User: How can a small helical binder cover a site where greasy side chains lie among exposed loop backbone and charged groups? The target is a DNA-binding response regulator from Bacteroidota.

Target sequence: MQFRIAMAEDNSVNRNTFLQKIKVSGNLQLVFAAANGNECLEELKGLPHALLPQVVFMDLQMPAMDGIETIRIAKSLYPQVHFIVLTVFDDDEKIFEAIKAGASGYLLKHEPASVLEDAIVNVLETGGAPMSPAIARKALQMLSRTTEHADLQRNGSPQMPLNITDREKEILQHMVNGWDAKRIASELQLSVLTVRKHIANIYDKLHVNSRAQVITLAHKNNWV

Starting minibinder: SLAATAERGFILFDFIRKSALRNLAQRSQRGREDSPKYKSAQSLLRRAEGHNRRFTEIQRGAQ

In silico complex, binder last:
């Protein structure tokens, strides 16, 4: 039983290392080896469905096209093809974005051929998502931090600076609703000058220079 | 947003759950083959399930 696989890796040394690793296996048939995401997509396009690789091992650091974007495009066009990321180690955002794009697994490059074979079986026969232990621990840490962030958002969002006054919070809310200083002044029965002084104080305390920046920051942090 | 944060949490949880499937399926009908892989998968899944329950509670409270 041979698994039909492919790879996308721009570094020729890493490509050759992978090729020698799979030759020792005897259970893996390499359908293609692409140097970048565009080549990977062109190789997939050039194959009849029956000859598509079952699993593509993807390096996320390809220079011509982001490997994550390649996965997203390929999963849309060839949903039967599974992508397993091979990496040295990536930051939280790369891991999450690859998963969201449709990656089926996430492994470290140093994993031996037996681990790659088990990962292929895991994806194809179990419907699993193989991860190297270090990646799995990081994914759990990311989930934990996401839970903490959700708690803070539900309980009042990331906090405004403590020196924002109640009046300034009220004015900030109206700014987010699209009101200009004249409308805010009319609604709060304040002078326009007084409202503009409050807005200037808000800018200083938030370290921003424009109304657009205040609105963006408030939405980003769910202060409203 | 809270909704976007919860979506991220569900995506991460689902992937972690899937990462444990193969090793947990091998928990063995024998019950005494407690390999390090099975124990690791069990621990990973239990902790991820705790976070998933928390997201469900947070979403329910946000409605």
């Amino acid at each position: 039983m041979q698994f039909r696989i492919a790879m996308a890796e721009d570094n020729s040394v890493n490509r050759n290392t992978f090729l020698q690793k799979i030759k020792v296996s005897g259970n893996l048939q390499l359908v293609f080896a692409a140097a970048n995401g565009n080549e990977c997509l062109e190789e997939l396009k050039g194959l009849p469905h029956a000859l598509l690789p079952q699993v593509v091992f993807m390096d996320l650091q390809m220079p011509a096209m982001d490997g994550i974007e390649t996965i997203r495009i390929a999963k849309s066009l060839y949903p039967q093809v599974h992508f397993i990321v091979l990496t040295v180690f990536d930051d939280d955002e790369k891991i999450f974005e690859a998963i969201k794009a449709g990656a089926s697994g996430y492994l470290l490059k140093h994993e031996p051929a037996s681990v790659l074979e088990d990962a292929i079986v895991n994806v194809l026969e179990t419907g699993g998502a193989p991860m190297s232990p270090a990646i799995a621990r990081k994914a759990l840490q990311m989930l934990s931090r996401t839970t903490e962030h959700a708690d803070l958002q539900r309980n009042g969002s990331p906090q405004m600076p403590l020196n924002i006054t109640d009046r300034e919070k009220e004015i900030l809310q109206h700014m987010v609703n699209g009101w200009d200083a004249k409308r805010i002044a009319s609604e709060l029965q304040l002078s326009v000058l007084t409202v503009r002084k409050h807005i200037a104080n808000i800018y200083d305390k938030l370290h921003v220079n424009s109304r657009a920046q205040v609105i963006t920051l408030a939405h980003k942090n769910n202060w409203v | 947003s809270l909704a976007a944060t919860a979506e991220r949490g569900f995506i991460l949880f689902d992937f972690i759950r899937k990462s444990a499937l193969r090793n947990l399926a091998q928990r063995s009908q024998r019950g005494r083959e407690d390999s390090p892989k099975y124990k690791s998968a069990q621990s990973l899944l239990r902790r991820a399930e705790g976070h998933n329950r928390r997201f469900t509670e947070i979403q329910r409270g946000a409605q």

Advisor: It has to bury nonpolar surface without leaving polar groups short of partners. All structures and binding outcomes here are computed, so they are plausible guesses rather than measurements.

User: With binder isoleucine 58 to glutamate, is binding tightened or loosened?

Advisor: Loosened, the prediction suggests. Ile58, on the binder's second helix, rests against target Ala150, Asp151 and Arg154. Glutamate gives up that packing and brings a negative charge near Asp151, probably repelling it. The start remains the running best.

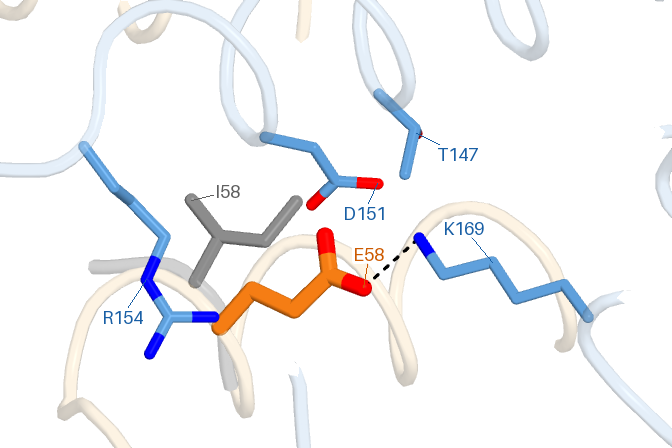
Isoleucine 58 to glutamate near target Asp151 and Arg154, with the old side chain gray, the new one orange and target residues blue. Only one of the repeated predictions is pictured each time, with dashes for its possible hydrogen bonds; the text follows the consensus of the predictions, so the two can differ.

User: Is a candidate with glycine 9 to phenylalanine and phenylalanine 55 to lysine a tighter or looser binder?

Advisor: Far looser, as modelled. Phe9, on the first helix, meets target Leu143, but Lys55 loses the ring's hold on target Leu143, Thr146, Thr147 and Ala150, and the binder shifts. A charge may suit that patch poorly, though neither mutation is tested alone.

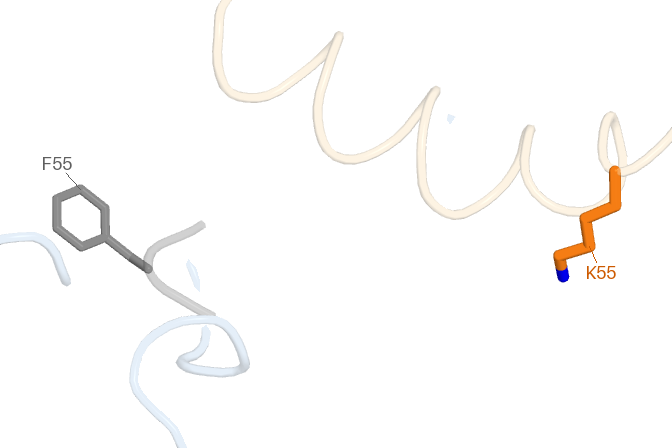
Phenylalanine 55 to lysine, with no target residue close enough to draw.

User: Arginine 8 to asparagine with phenylalanine 55 to serine would impair recognition. True?

Advisor: True, predicted recognition suffers greatly. Binder Arg8 normally forms a salt bridge with target Glu93, lies against Phe96 and hydrogen-bonds to Thr146. Both replacements may be too short to keep the old contacts, but this candidate cannot be placed reliably.

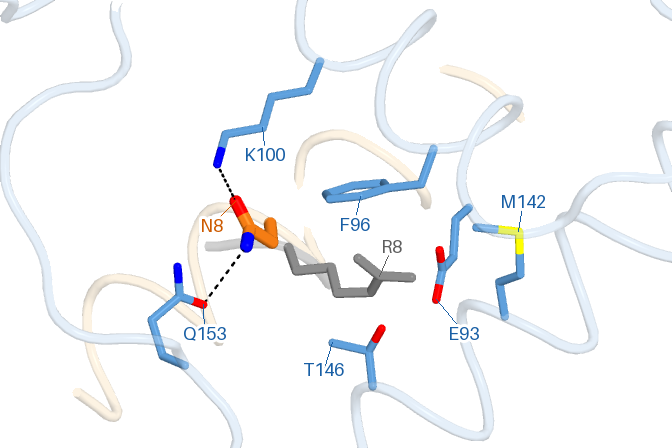
Arginine 8 to asparagine, with target Glu93, Phe96 and Thr146.

User: Would isoleucine 16 to glutamine with phenylalanine 55 to glutamine be a step backward?

Advisor: Yes, computed binding worsens sharply. Binder Ile16 ordinarily covers target Ala139 and Leu143, so both mutations put polar amides where hydrophobic groups meet Leu143. That plausibly costs burial, although the new arrangement is too uncertain to read.

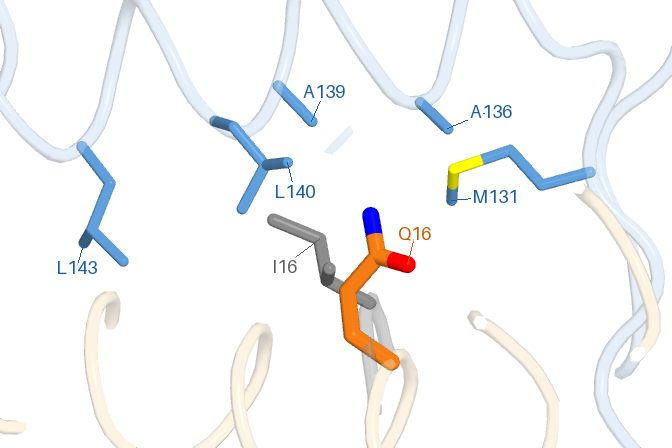
Isoleucine 16 to glutamine, with target Ala139 and Leu143.

User: With arginine 8 to tryptophan and alanine 48 to isoleucine, does the binder hold on as well as before?

Advisor: No, it is predicted to hold far less well, with no dependable binding geometry. Tryptophan cannot replace the salt bridge to target Glu93, and isoleucine adds bulk where binder Ala48 grazes target Leu140 and Leu143. Either could be responsible.

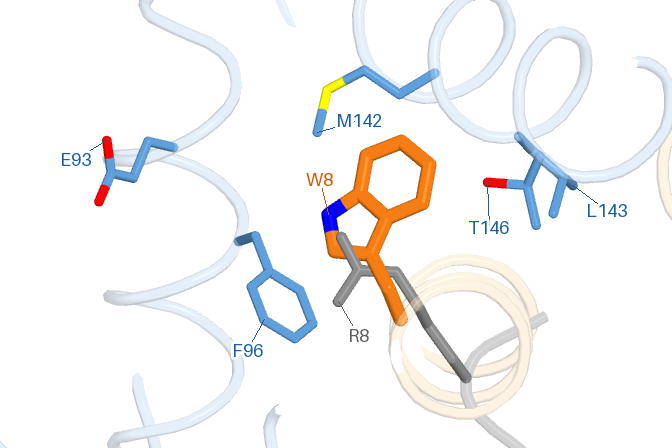
Arginine 8 to tryptophan, with target Glu93, Phe96 and Met142.

User: Does arginine 22 to histidine with phenylalanine 55 to leucine retain, exceed or fall short of the running best's binding?

Advisor: It far exceeds it in the prediction, and both mutations carry forward. His22 trades a salt bridge with target Asp118 for a hydrogen bond to Thr126, staying against Asn122. Leu55 remains hydrophobic but only brushes target Thr147 and Ala150. These contacts do not readily explain so large a gain.

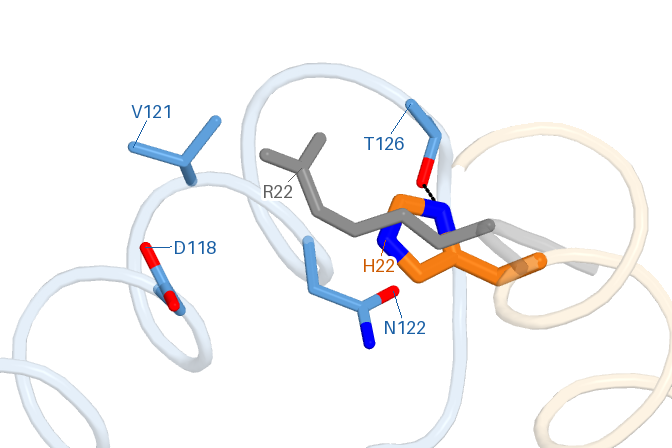
Arginine 22 to histidine, with target Asp118, Asn122 and Thr126.

User: Does histidine 22 to glycine tighten or loosen binding?

Advisor: It tightens it, by the look of the model. The ring's contacts go, but the backbone of Gly22 and neighboring binder Asn23 both hydrogen-bond to target Asn122, while binder Lys18 gains target Gly127 and Ala129. Removing the side chain may let the helix settle closer. This becomes the running best.

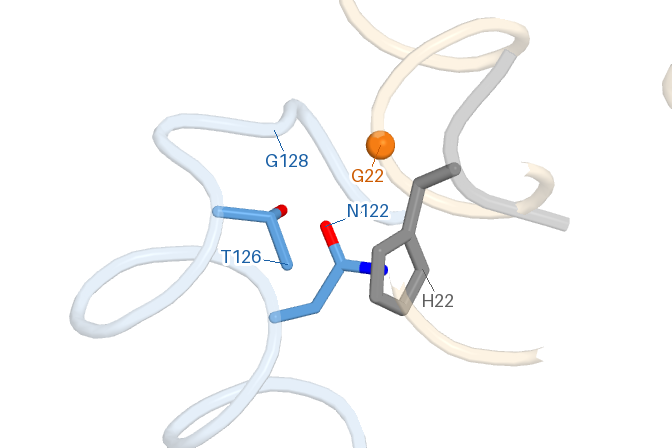
Histidine 22 to glycine, with target Asn122, Thr126 and Gly128.

User: Relative to that, is the glycine 61 to alanine candidate tighter or looser?

Advisor: Neither; expected affinity is about level. Near the second helix's end, Gly61 has no lasting target contact, and the added methyl only skims target Arg154. Glycine stays.

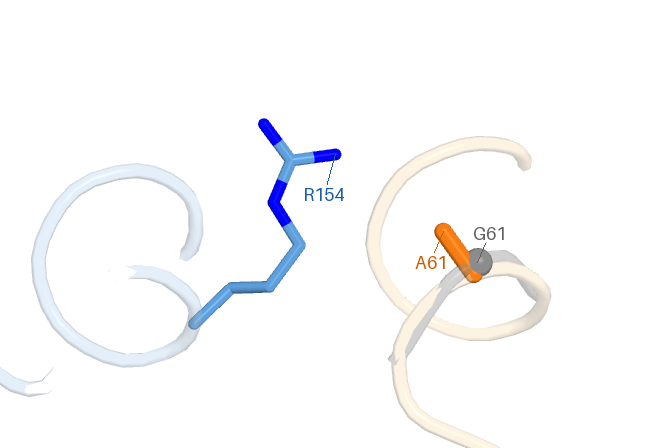
Glycine 61 to alanine, with target Arg154.

User: Phenylalanine 15 to leucine with serine 19 to tryptophan would impair recognition. True?

Advisor: True, as predicted here. Leu15 keeps target Ile99 and Met131 and adds Tyr106, but loses Ser104, Gly105 and Ala129. Trp19 spreads over target Ala129, Pro130, Met131 and Ala136, sacrificing serine's hydrogen bond to the Ala129 backbone. The added coverage may not repay these losses.

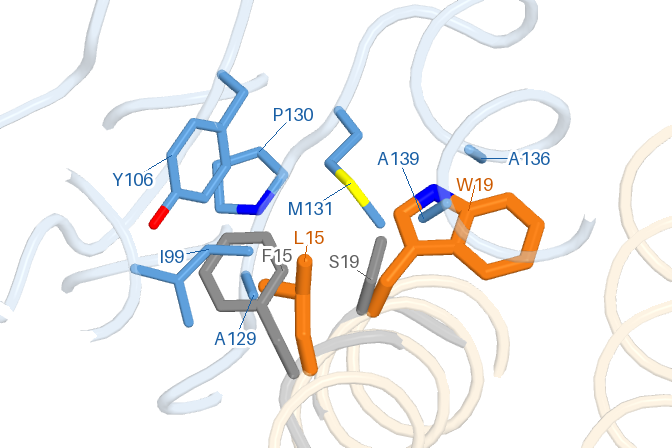
Phenylalanine 15 to leucine and serine 19 to tryptophan, with target Ile99, Ala129 and Met131.

User: Would isoleucine 11 to leucine with arginine 47 to methionine be a step backward?

Advisor: No, modelled binding stands still. Leu11 keeps target Phe96 and Lys100, and Met47 lies against target Leu140 as arginine does. Similar nonpolar surfaces seem interchangeable here. Neither mutation is kept.

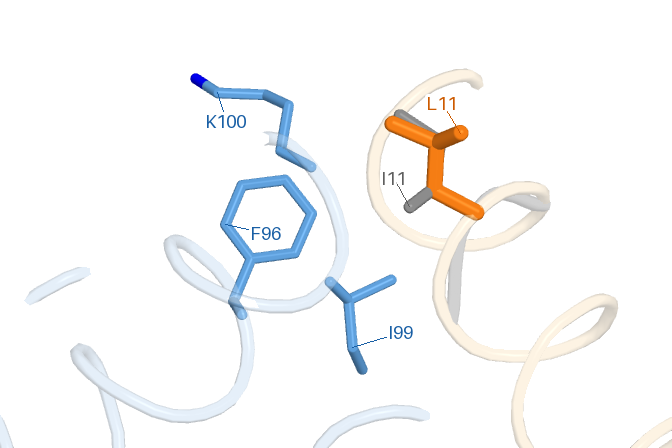
Isoleucine 11 to leucine, with target Phe96 and Lys100.

User: With alanine 6 to leucine and arginine 27 to glutamate, does the binder hold on as well?

Advisor: Yes, and it is predicted to do even better, so both carry forward. Leu6 lightly touches target Ala150, and binder Leu2 gains target Gln153. Position 27 has no steady partner on the target before or after, so the contacts explain little of the gain.

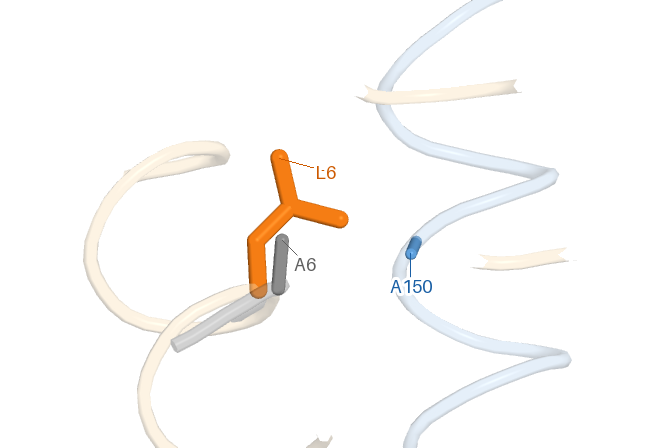
Alanine 6 to leucine, with target Ala150.

User: Does leucine 12 to glycine with lysine 18 to glutamine match, exceed or fall short of the running best?

Advisor: Its computed binding falls short. Leu12 nestles among target Phe96, Met142 and Leu143, a patch glycine hardly reaches. Gln18 stays on the target loop and hydrogen-bonds to the backbone of Gly127. Lost hydrophobic packing is the likelier cause, though it is not isolated.

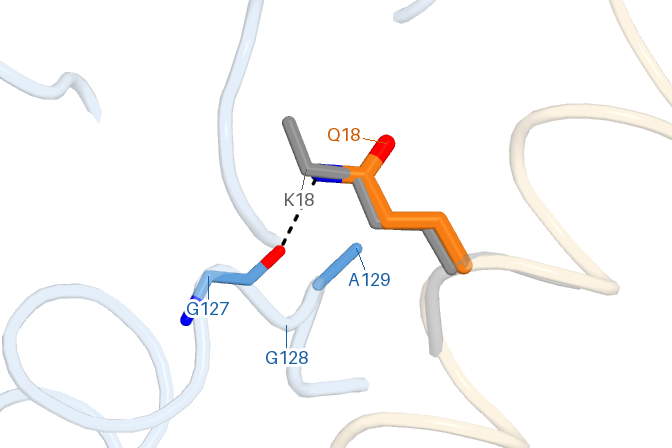
Lysine 18 to glutamine, with target Gly127, Gly128 and Ala129.

User: With phenylalanine 13 to tyrosine and phenylalanine 15 to tyrosine, is binding tightened or loosened?

Advisor: Seemingly neither, in the prediction. Tyr13 keeps target Leu143, while Tyr15 keeps target Ile99, Ala129 and Met131 and hydrogen-bonds to the Gly105 backbone. Binder Arg8 loses its hydrogen bond to target Thr146, perhaps offsetting that. The running best stands.

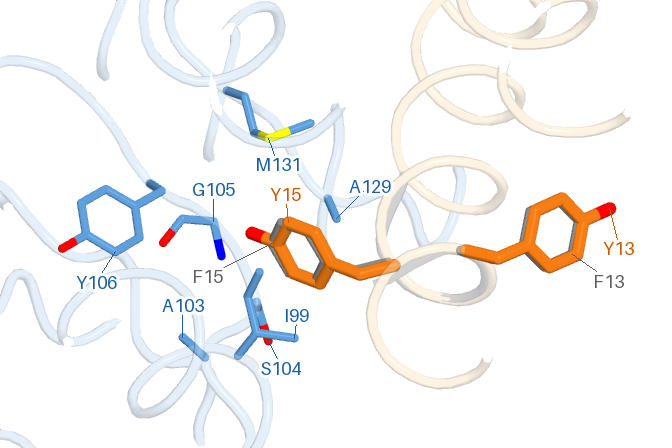
Phenylalanines 13 and 15 to tyrosine, with target Ile99, Gly105 and Met131.

User: Is the threonine 5 to tyrosine candidate tighter or looser?

Advisor: Neither; predicted affinity roughly matches the running best. Both side chains lie along target Thr146, His149 and Ala150. Tyrosine exchanges a hydrogen bond to target Gln153 for packing against it, apparently an even trade, and threonine stays.

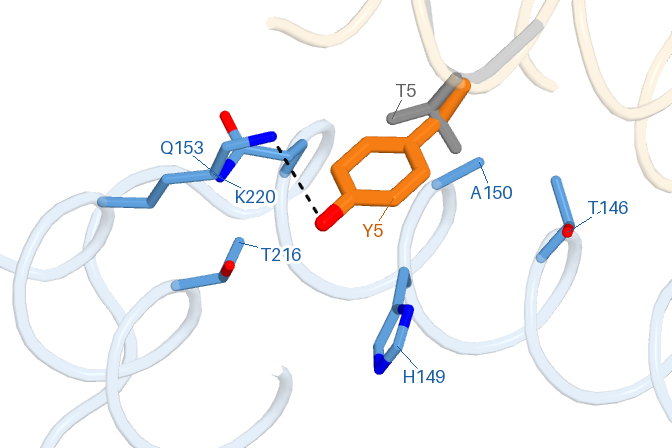
Threonine 5 to tyrosine, with target His149, Ala150 and Gln153.

User: Leucine 12 to tryptophan with histidine 51 to glutamine would impair recognition. True?

Advisor: Not true; modelled recognition stays steady. Trp12 keeps leucine's partners and adds target Ile95, Ile99 and Ala139. Gln51 adds a hydrogen bond to target Thr147, while binder Arg8 loses its own to target Thr146. The larger ring seems to fit without net benefit, and neither mutation is kept.

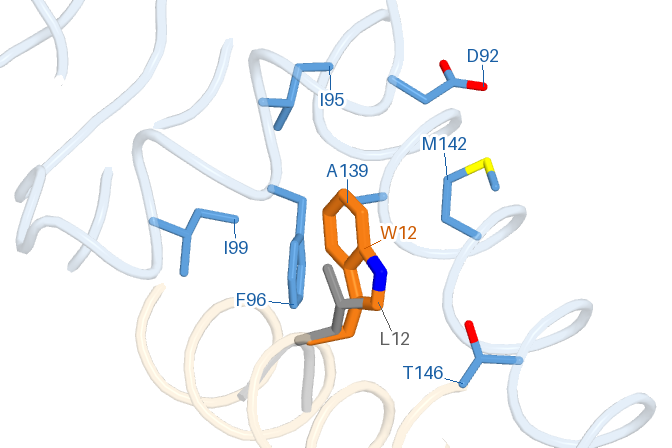
Leucine 12 to tryptophan, with target Ile95, Phe96 and Met142.

User: Would isoleucine 11 to tyrosine with phenylalanine 15 to serine set the binder back?

Advisor: No, the prediction is more like standing still. Tyr11 keeps target Phe96 and Lys100, while Ser15 retains only target Ile99. Binder Ser19 picks up target Met131, but the contacts do not fully explain why losing the ring is tolerated. The running best is unchanged.

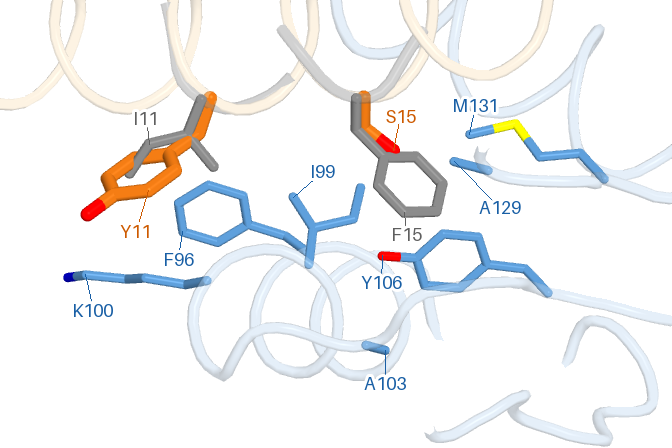
Isoleucine 11 to tyrosine and phenylalanine 15 to serine, with target Phe96, Ile99 and Lys100.

User: With phenylalanine 15 to methionine alone, does the binder still hold on as well?

Advisor: Yes, about as well, as computed. Met15 reaches target Ile99, Tyr106 and Met131, and binder Ser19 again meets Met131. A flexible nonpolar chain apparently substitutes for the ring, though phenylalanine stays.

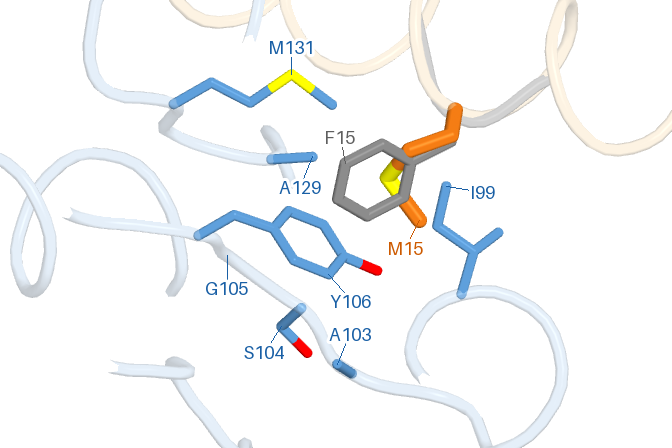
Phenylalanine 15 to methionine, with target Ile99, Tyr106 and Met131.

User: Does lysine 18 to asparagine with asparagine 23 to histidine retain, exceed or fall short of the running best's binding?

Advisor: It is predicted to retain it. Asn18 loses target Ala129 but hydrogen-bonds to the Gly127 backbone. His23 gives up target Asn122 for Pro130 and a hydrogen bond to the Met131 backbone. These exchanges seem to balance, and neither carries forward.

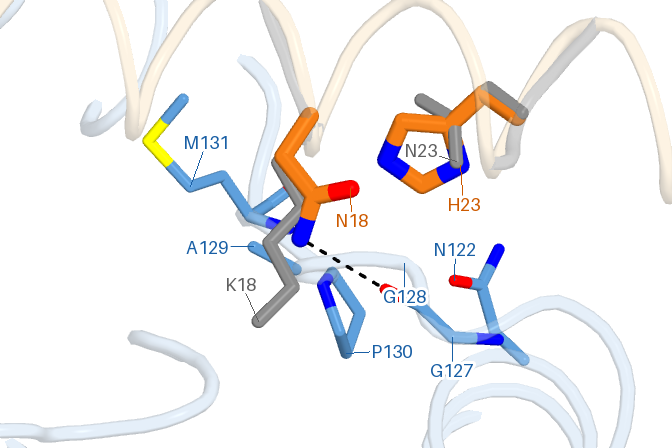
Lysine 18 to asparagine and asparagine 23 to histidine, with target Asn122, Gly127 and Met131.

User: Which candidate ranks best overall?

Advisor: The one combining alanine 6 to leucine, arginine 22 to glycine, arginine 27 to glutamate and phenylalanine 55 to leucine. It is predicted to bind far better than the start, with a confidently modelled interface.

Its sequence: SLAATLERGFILFDFIRKSALGNLAQESQRGREDSPKYKSAQSLLRRAEGHNRRLTEIQRGAQ

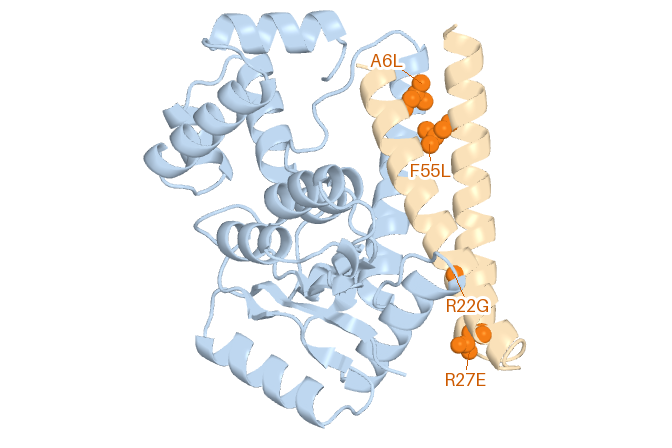
The whole final complex, with the target pale blue, the binder pale orange and side chains that differ from the start as orange spheres.

User: What does this target want from a binder?

Advisor: The predictions favor a hydrophobic core, with binder Leu12 and Ile16 covering target Phe96, Ala139, Met142 and Leu143, flanked by binder Arg8 pairing with target Glu93. On the second helix, they favor nonpolar side chains at 55 and 58. Near target Asn122 and the following loop, they favor glycine at binder position 22, with small hydrogen-bonding neighbors such as Ser19. Binder positions 5, 11, 15 and 18 accept some variety, and extra contacts alone do not ensure better predicted binding.

They disfavor glutamate at binder position 58, beside target Asp151. Less certainly, because these mutations come in pairs, they also disfavor replacing binder Arg8, glycine at 12, polar residues at 16 or 55, and tryptophan at 19.